# Nanobody substitutions against an acylphosphatase

The target is an acylphosphatase from Acidobacteriota.

Target sequence: MGRRNCPPGFHGRTRHLRRKKGDASATIFGLVSETRLAKRYFVSGTVQGVGYRFFTQRAAEKLGIGGFVRNLWDGRVEVLAIGTPEQHKELRRLLERGPIGSDVTVVLEEPAAVEAQYEGGFVIHPSA

Starting nanobody (both chains numbered sequentially): EVQLVESGGGLVQAGGSLRLSCVASGITVEESYLAWYRQPPGNERDWVATIYRERIGYADSVKGRFTVSRDNAKNTLYLQMNSLEPEDTATYYCWDAFSDIWGQGTLVTVSS

Every structure here, and every gain, loss or lack of change, is computed rather than measured.

## CDR3 and CDR2 contacts

Problem: The binder's CDR3 takes tryptophan in place of Ala97 and tyrosine in place of Asp100. Ala97's backbone hydrogen-bonds to target Arg53, and Asp100 hydrogen-bonds to target Ser127. How does this variant fare?

Solution: Computed binding goes down sharply, and no reliable complex emerges. The rings may crowd the interface, but neither can be blamed individually.

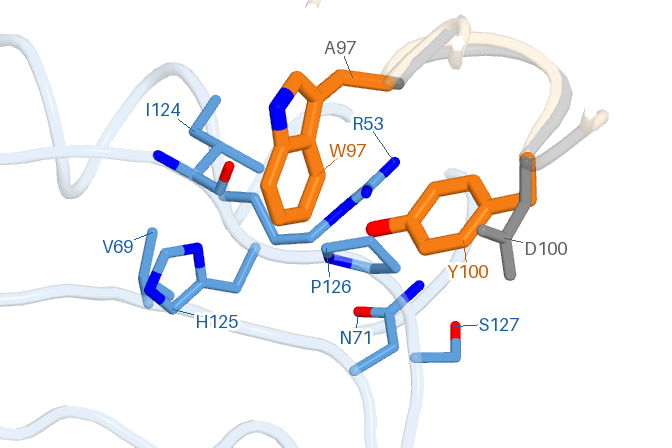
Tryptophan at 97 and tyrosine at 100 near target Arg53 and Ser127, with old side chains gray, new ones orange and target residues blue. Each close-up shows one of several predicted models, with close polar atoms joined by dashes; the description keeps to bonds found in a majority of the models.

Problem: Binder Tyr52, in CDR2, grazes target Phe54 and Gln57. What does leucine in its place do?

Solution: It is predicted to be harmful. Leu52 brushes only Gln57. Binder Ala97 gains contact with target Phe54, while binder Arg55 stops packing against target Glu61. A flat ring may support this edge better than a branched chain.

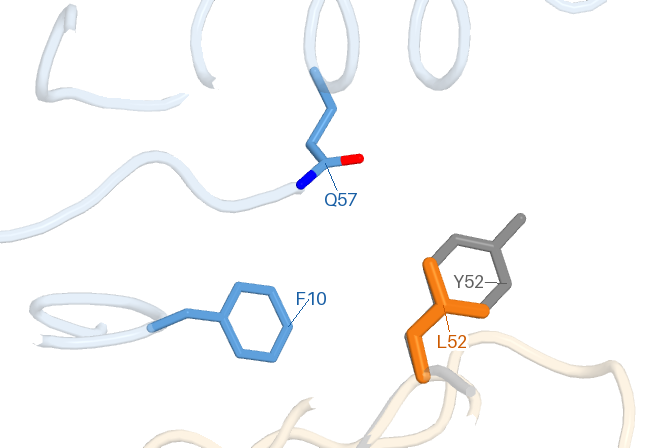
Leucine in place of Tyr52, with target Phe10 and Gln57.

Problem: What follows from tyrosine in place of binder Ala97 and glutamine in place of Phe98? Both original CDR3 residues meet target Arg53, Ala97 through its backbone and Phe98 lightly, while also skimming target Phe54.

Solution: The variant badly underperforms in silico, and its placement is uncertain. Bulk at 97 is again a suspect, though glutamine could contribute.

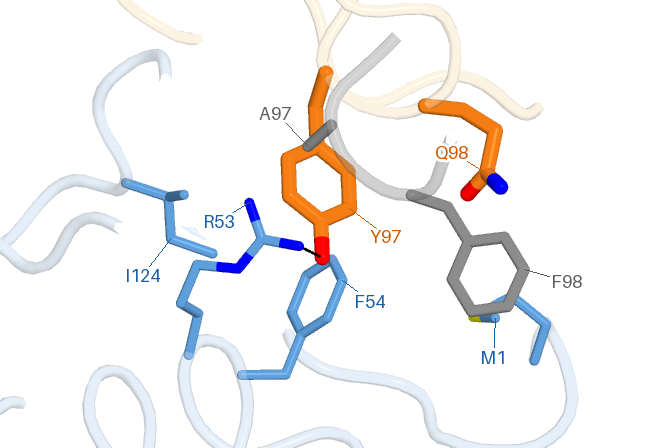
Tyrosine at 97 and glutamine at 98, with target Arg53, Phe54 and Ile124.

Problem: Binder Trp95, in CDR3, rests against target Ile124, His125 and Pro126, while Phe98 grazes target Arg53 and Phe54. What happens with tyrosine in place of Trp95 and leucine in place of Phe98?

Solution: A much weaker binder is expected, with no dependable docking. Tyrosine may cover less of that stretch, although the pairing leaves the cause open.

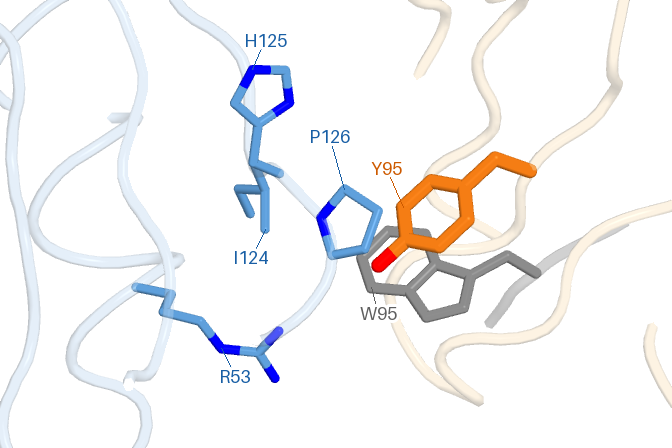
Tyrosine in place of Trp95, with target Ile124, His125 and Pro126.

Problem: Binder Ala97 uses its backbone to bond with target Arg53. What is the effect of glycine in its place?

Solution: Computed binding falls steeply, and the complex is poorly defined. Glycine has the same bonding groups but is more flexible. Alanine may steady the loop while remaining small enough to fit.

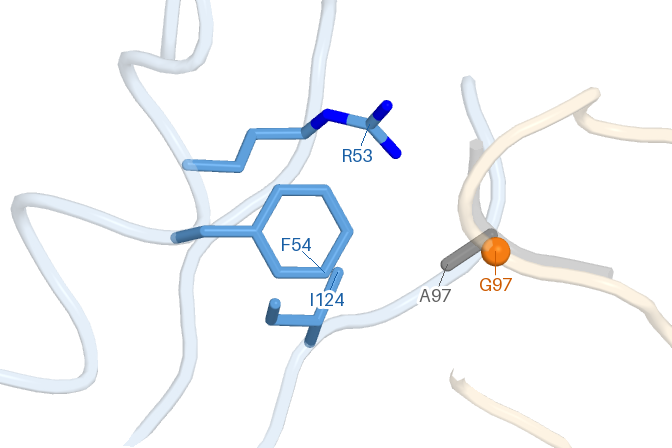
Glycine in place of Ala97, with target Arg53, Phe54 and Ile124.

## Around the target's Ile124 and Phe54

Problem: Binder Tyr33, in CDR1, lies against target Phe54 and Ile124 and hydrogen-bonds to the Ile124 backbone. How does phenylalanine in its place fare alongside aspartate in place of Ala97, the backbone partner of target Arg53?

Solution: The pair is predicted to be very harmful, leaving no trustworthy binding mode. Phenylalanine lacks tyrosine's hydrogen-bonding hydroxyl, and aspartate adds charge and bulk. Either could be responsible.

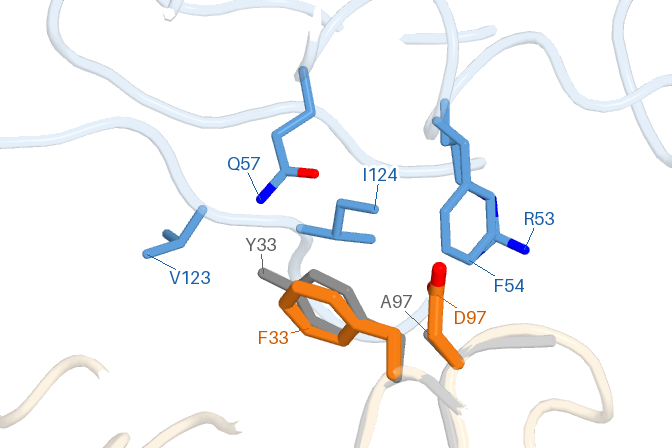
Phenylalanine at 33 and aspartate at 97, with target Arg53, Phe54 and Ile124.

Problem: What does isoleucine do in place of binder Trp95, whose rings meet target Ile124, His125 and Pro126?

Solution: It underperforms by a wide margin in silico, with no settled position on the target. Hydrophobicity alone seems insufficient, probably because a short, branched chain cannot match tryptophan's broad face.

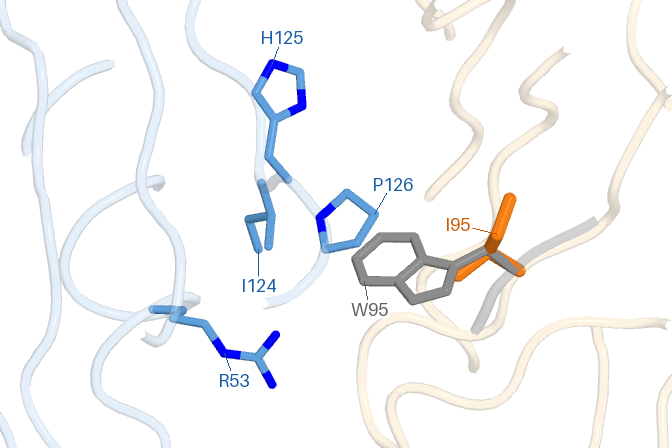
Isoleucine in place of Trp95, with target Ile124, His125 and Pro126.

Problem: The binder takes leucine in place of Ile56, a CDR2 residue without lasting target contact, and asparagine in place of Phe98, which skims target Arg53 and Phe54. What is the result?

Solution: The pair is predicted to be helpful, and both substitutions carry forward as the best design so far. The binder shifts, yet Leu56 makes no consistent contact and Asn98 only brushes the same two residues. These contacts do not explain the gain, and neither substitution can be credited alone.

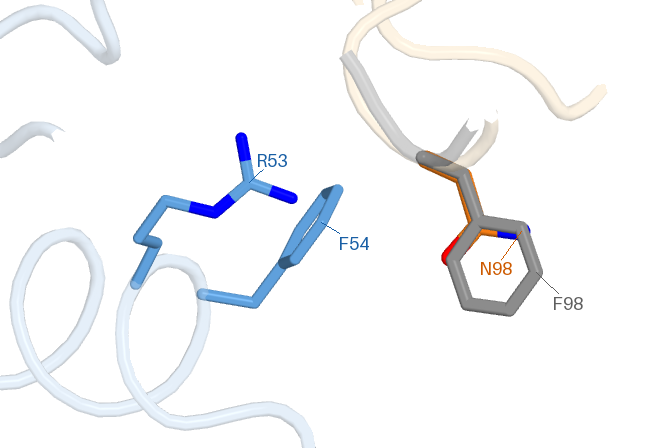
Asparagine in place of Phe98, with target Arg53 and Phe54.

Problem: Binder Tyr33 bonds to target Ile124, and Asn98 lightly meets target Arg53 and Phe54. How does the design respond to phenylalanine in place of Tyr33 and leucine in place of Asn98?

Solution: Computed binding drops far below that of the best design so far, without a credible complex. Losing the hydroxyl at 33 is a plausible cause, but leucine also removes a polar group at 98.

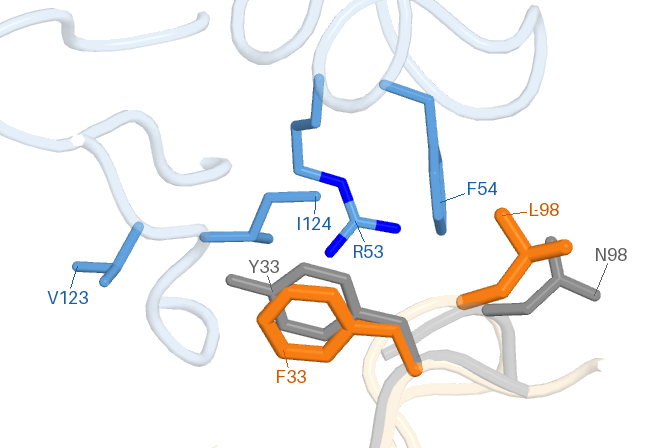
Phenylalanine at 33 and leucine at 98, with target Arg53, Phe54 and Ile124.

Problem: Consider threonine in place of binder Tyr33, which contacts target Phe54 and Ile124, and glutamate in place of Asn98, which grazes target Arg53 and Phe54. Does predicted binding change?

Solution: This variant is expected to be a far weaker binder, and its docking is unresolved. Threonine's hydroxyl probably cannot reach as far as tyrosine's, and the ring is gone. Glutamate's share is unknown.

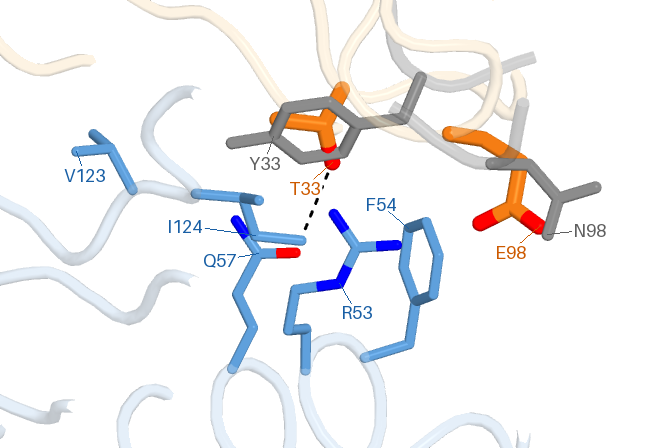
Threonine at 33 and glutamate at 98, with target Arg53, Phe54 and Ile124.

Problem: Binder Tyr33 combines packing against target Phe54 and Ile124 with a hydrogen bond. What about tryptophan in its place, with nothing else changed?

Solution: The substitution is predicted to be severely harmful, and no convincing arrangement appears. Tryptophan is aromatic and can donate a hydrogen bond, but it is wider and its donor sits elsewhere. The site seems to need tyrosine's particular geometry.

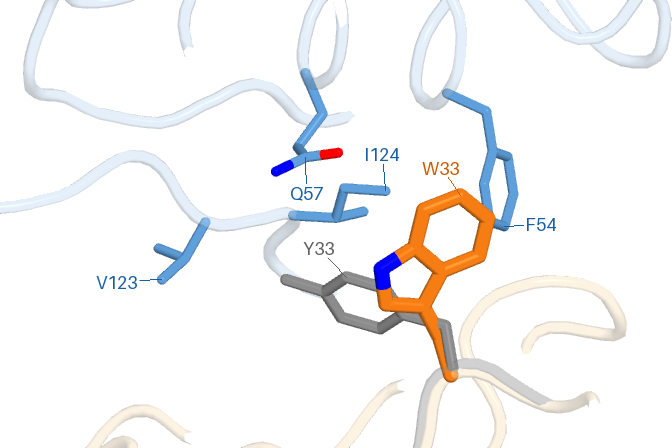
Tryptophan in place of Tyr33, with target Phe54, Val123 and Ile124.

Problem: How does the binder fare with valine in place of Tyr33 and histidine in place of Asp100? The original residues hydrogen-bond to target Ile124 and Ser127, respectively.

Solution: It greatly underperforms in silico, with no reliable placement. Valine offers neither ring nor hydroxyl, and histidine removes a negative charge. Both losses could matter.

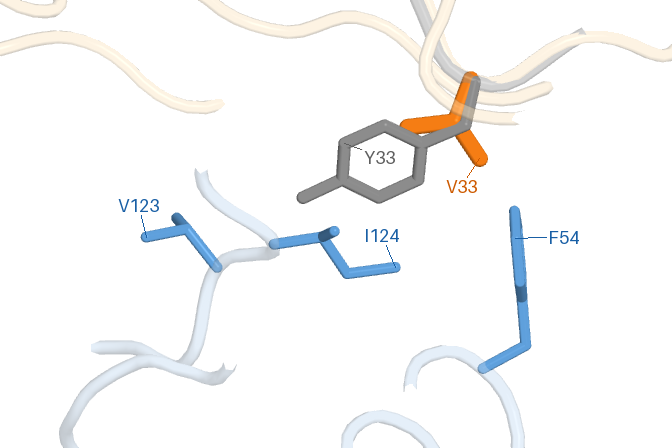
Valine in place of Tyr33, with target Phe54, Val123 and Ile124.

## The target's C-terminal stretch and the CDR2 edge

Problem: What does tyrosine in place of binder Trp95 do by itself, where the original side chain spans target Ile124, His125 and Pro126?

Solution: Computed binding goes down heavily, and the complex is again uncertain. This substitution is damaging without any change at 98, which suggests that one ring cannot replace tryptophan's fused pair.

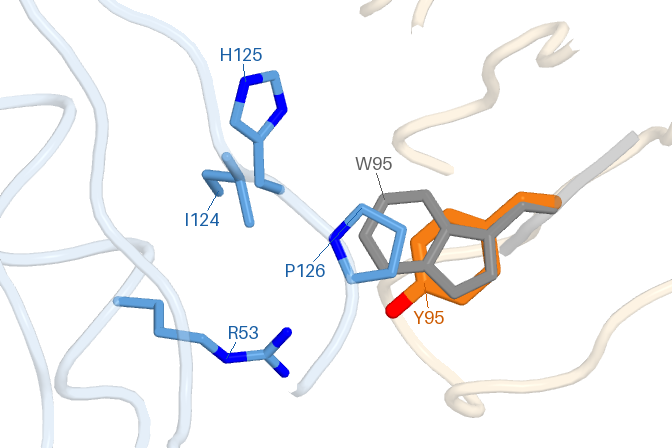
Tyrosine in place of Trp95, with target Ile124, His125 and Pro126.

Problem: In the best design so far, binder Tyr52 has no persistent target contact. What follows from phenylalanine in its place?

Solution: The substitution is predicted to be harmless but brings no clear gain, so Tyr52 stays. The binder shifts, and Phe52 likewise makes no regular contact. The hydroxyl appears dispensable, while the earlier leucine result suggests some value in the ring.

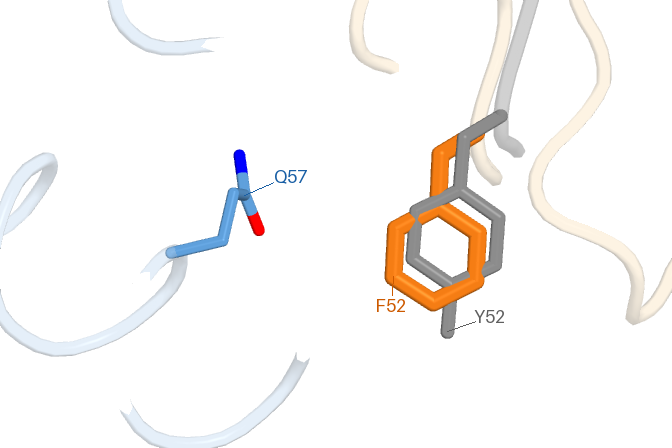
Phenylalanine in place of Tyr52, with target Gln57.

Problem: How does aspartate fare in place of binder Trp95, against target Ile124, His125 and Pro126?

Solution: A much weaker binder is expected, and no well-defined complex forms. Like isoleucine and tyrosine, aspartate probably covers too little surface, and it also brings charge to a largely nonpolar contact.

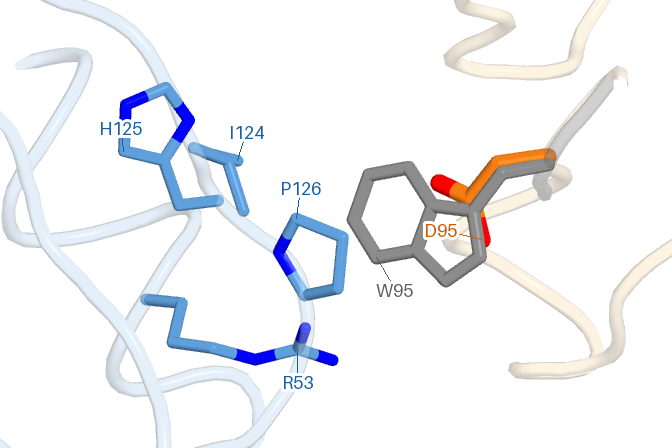
Aspartate in place of Trp95, with target Ile124, His125 and Pro126.

Problem: Binder Asp100 hydrogen-bonds to target Ser127. What is the effect of glutamate in its place?

Solution: The variant strongly outperforms the best design so far in silico, and the substitution is kept. The binder shifts, and Glu100 forms a salt bridge with target Arg53. It also packs against Ser127 and adds a hydrogen bond to that residue's backbone while retaining the existing one. The extra methylene probably lets the same charge reach both partners.

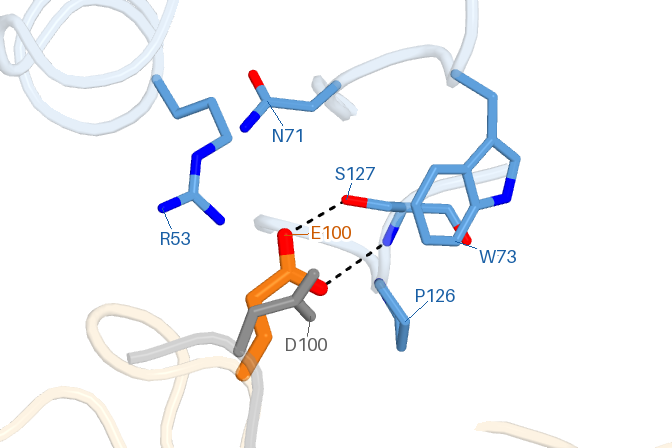
Glutamate in place of Asp100, with target Arg53, Pro126 and Ser127.

## The whole interface

The best design overall carries Leu56, Asn98 and Glu100. It is predicted to bind far better than the starting nanobody, with a confidently modelled interface.

Final sequence: EVQLVESGGGLVQAGGSLRLSCVASGITVEESYLAWYRQPPGNERDWVATIYRERLGYADSVKGRFTVSRDNAKNTLYLQMNSLEPEDTATYYCWDANSEIWGQGTLVTVSS

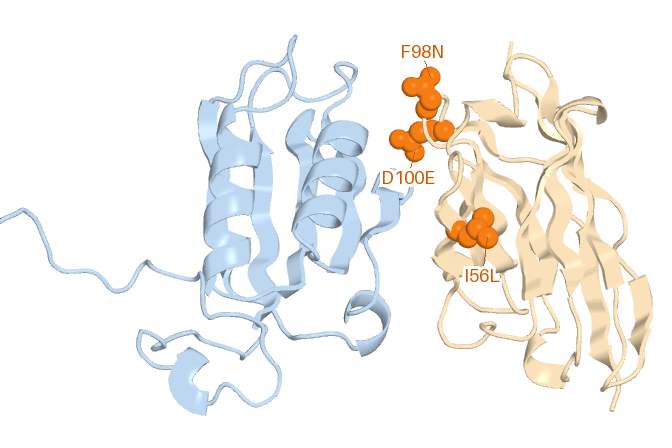
The whole final complex, with the target pale blue, the binder pale orange and side chains that differ from the start as orange spheres.

The predictions favor a binder that covers the target's strand and loop from Val123 to Ser127 while engaging helical Arg53, Phe54 and Glu61. In the binder, they favor tryptophan's broad face at 95, tyrosine's ring and hydroxyl at 33, small alanine at 97, and glutamate's reach and negative charge at 100. An aromatic ring suits 52, where tyrosine packs against target Phe54 in the final model. Leu56 and Asn98 are supported only as a pair.

The binder's framework residues Tyr37, Trp47 and Trp102 together contact target Val123, His125 and Pro126, and binder Arg55 forms a salt bridge with target Glu61. None of these four was varied, so their preferences are untested.

The predictions argue most clearly against smaller side chains at binder position 95, tryptophan at 33, glycine at 97 and, less strongly, leucine at 52. Other replacements at 33, larger residues at 97 and rings at 100 also look unfavorable, though that evidence comes only from paired substitutions.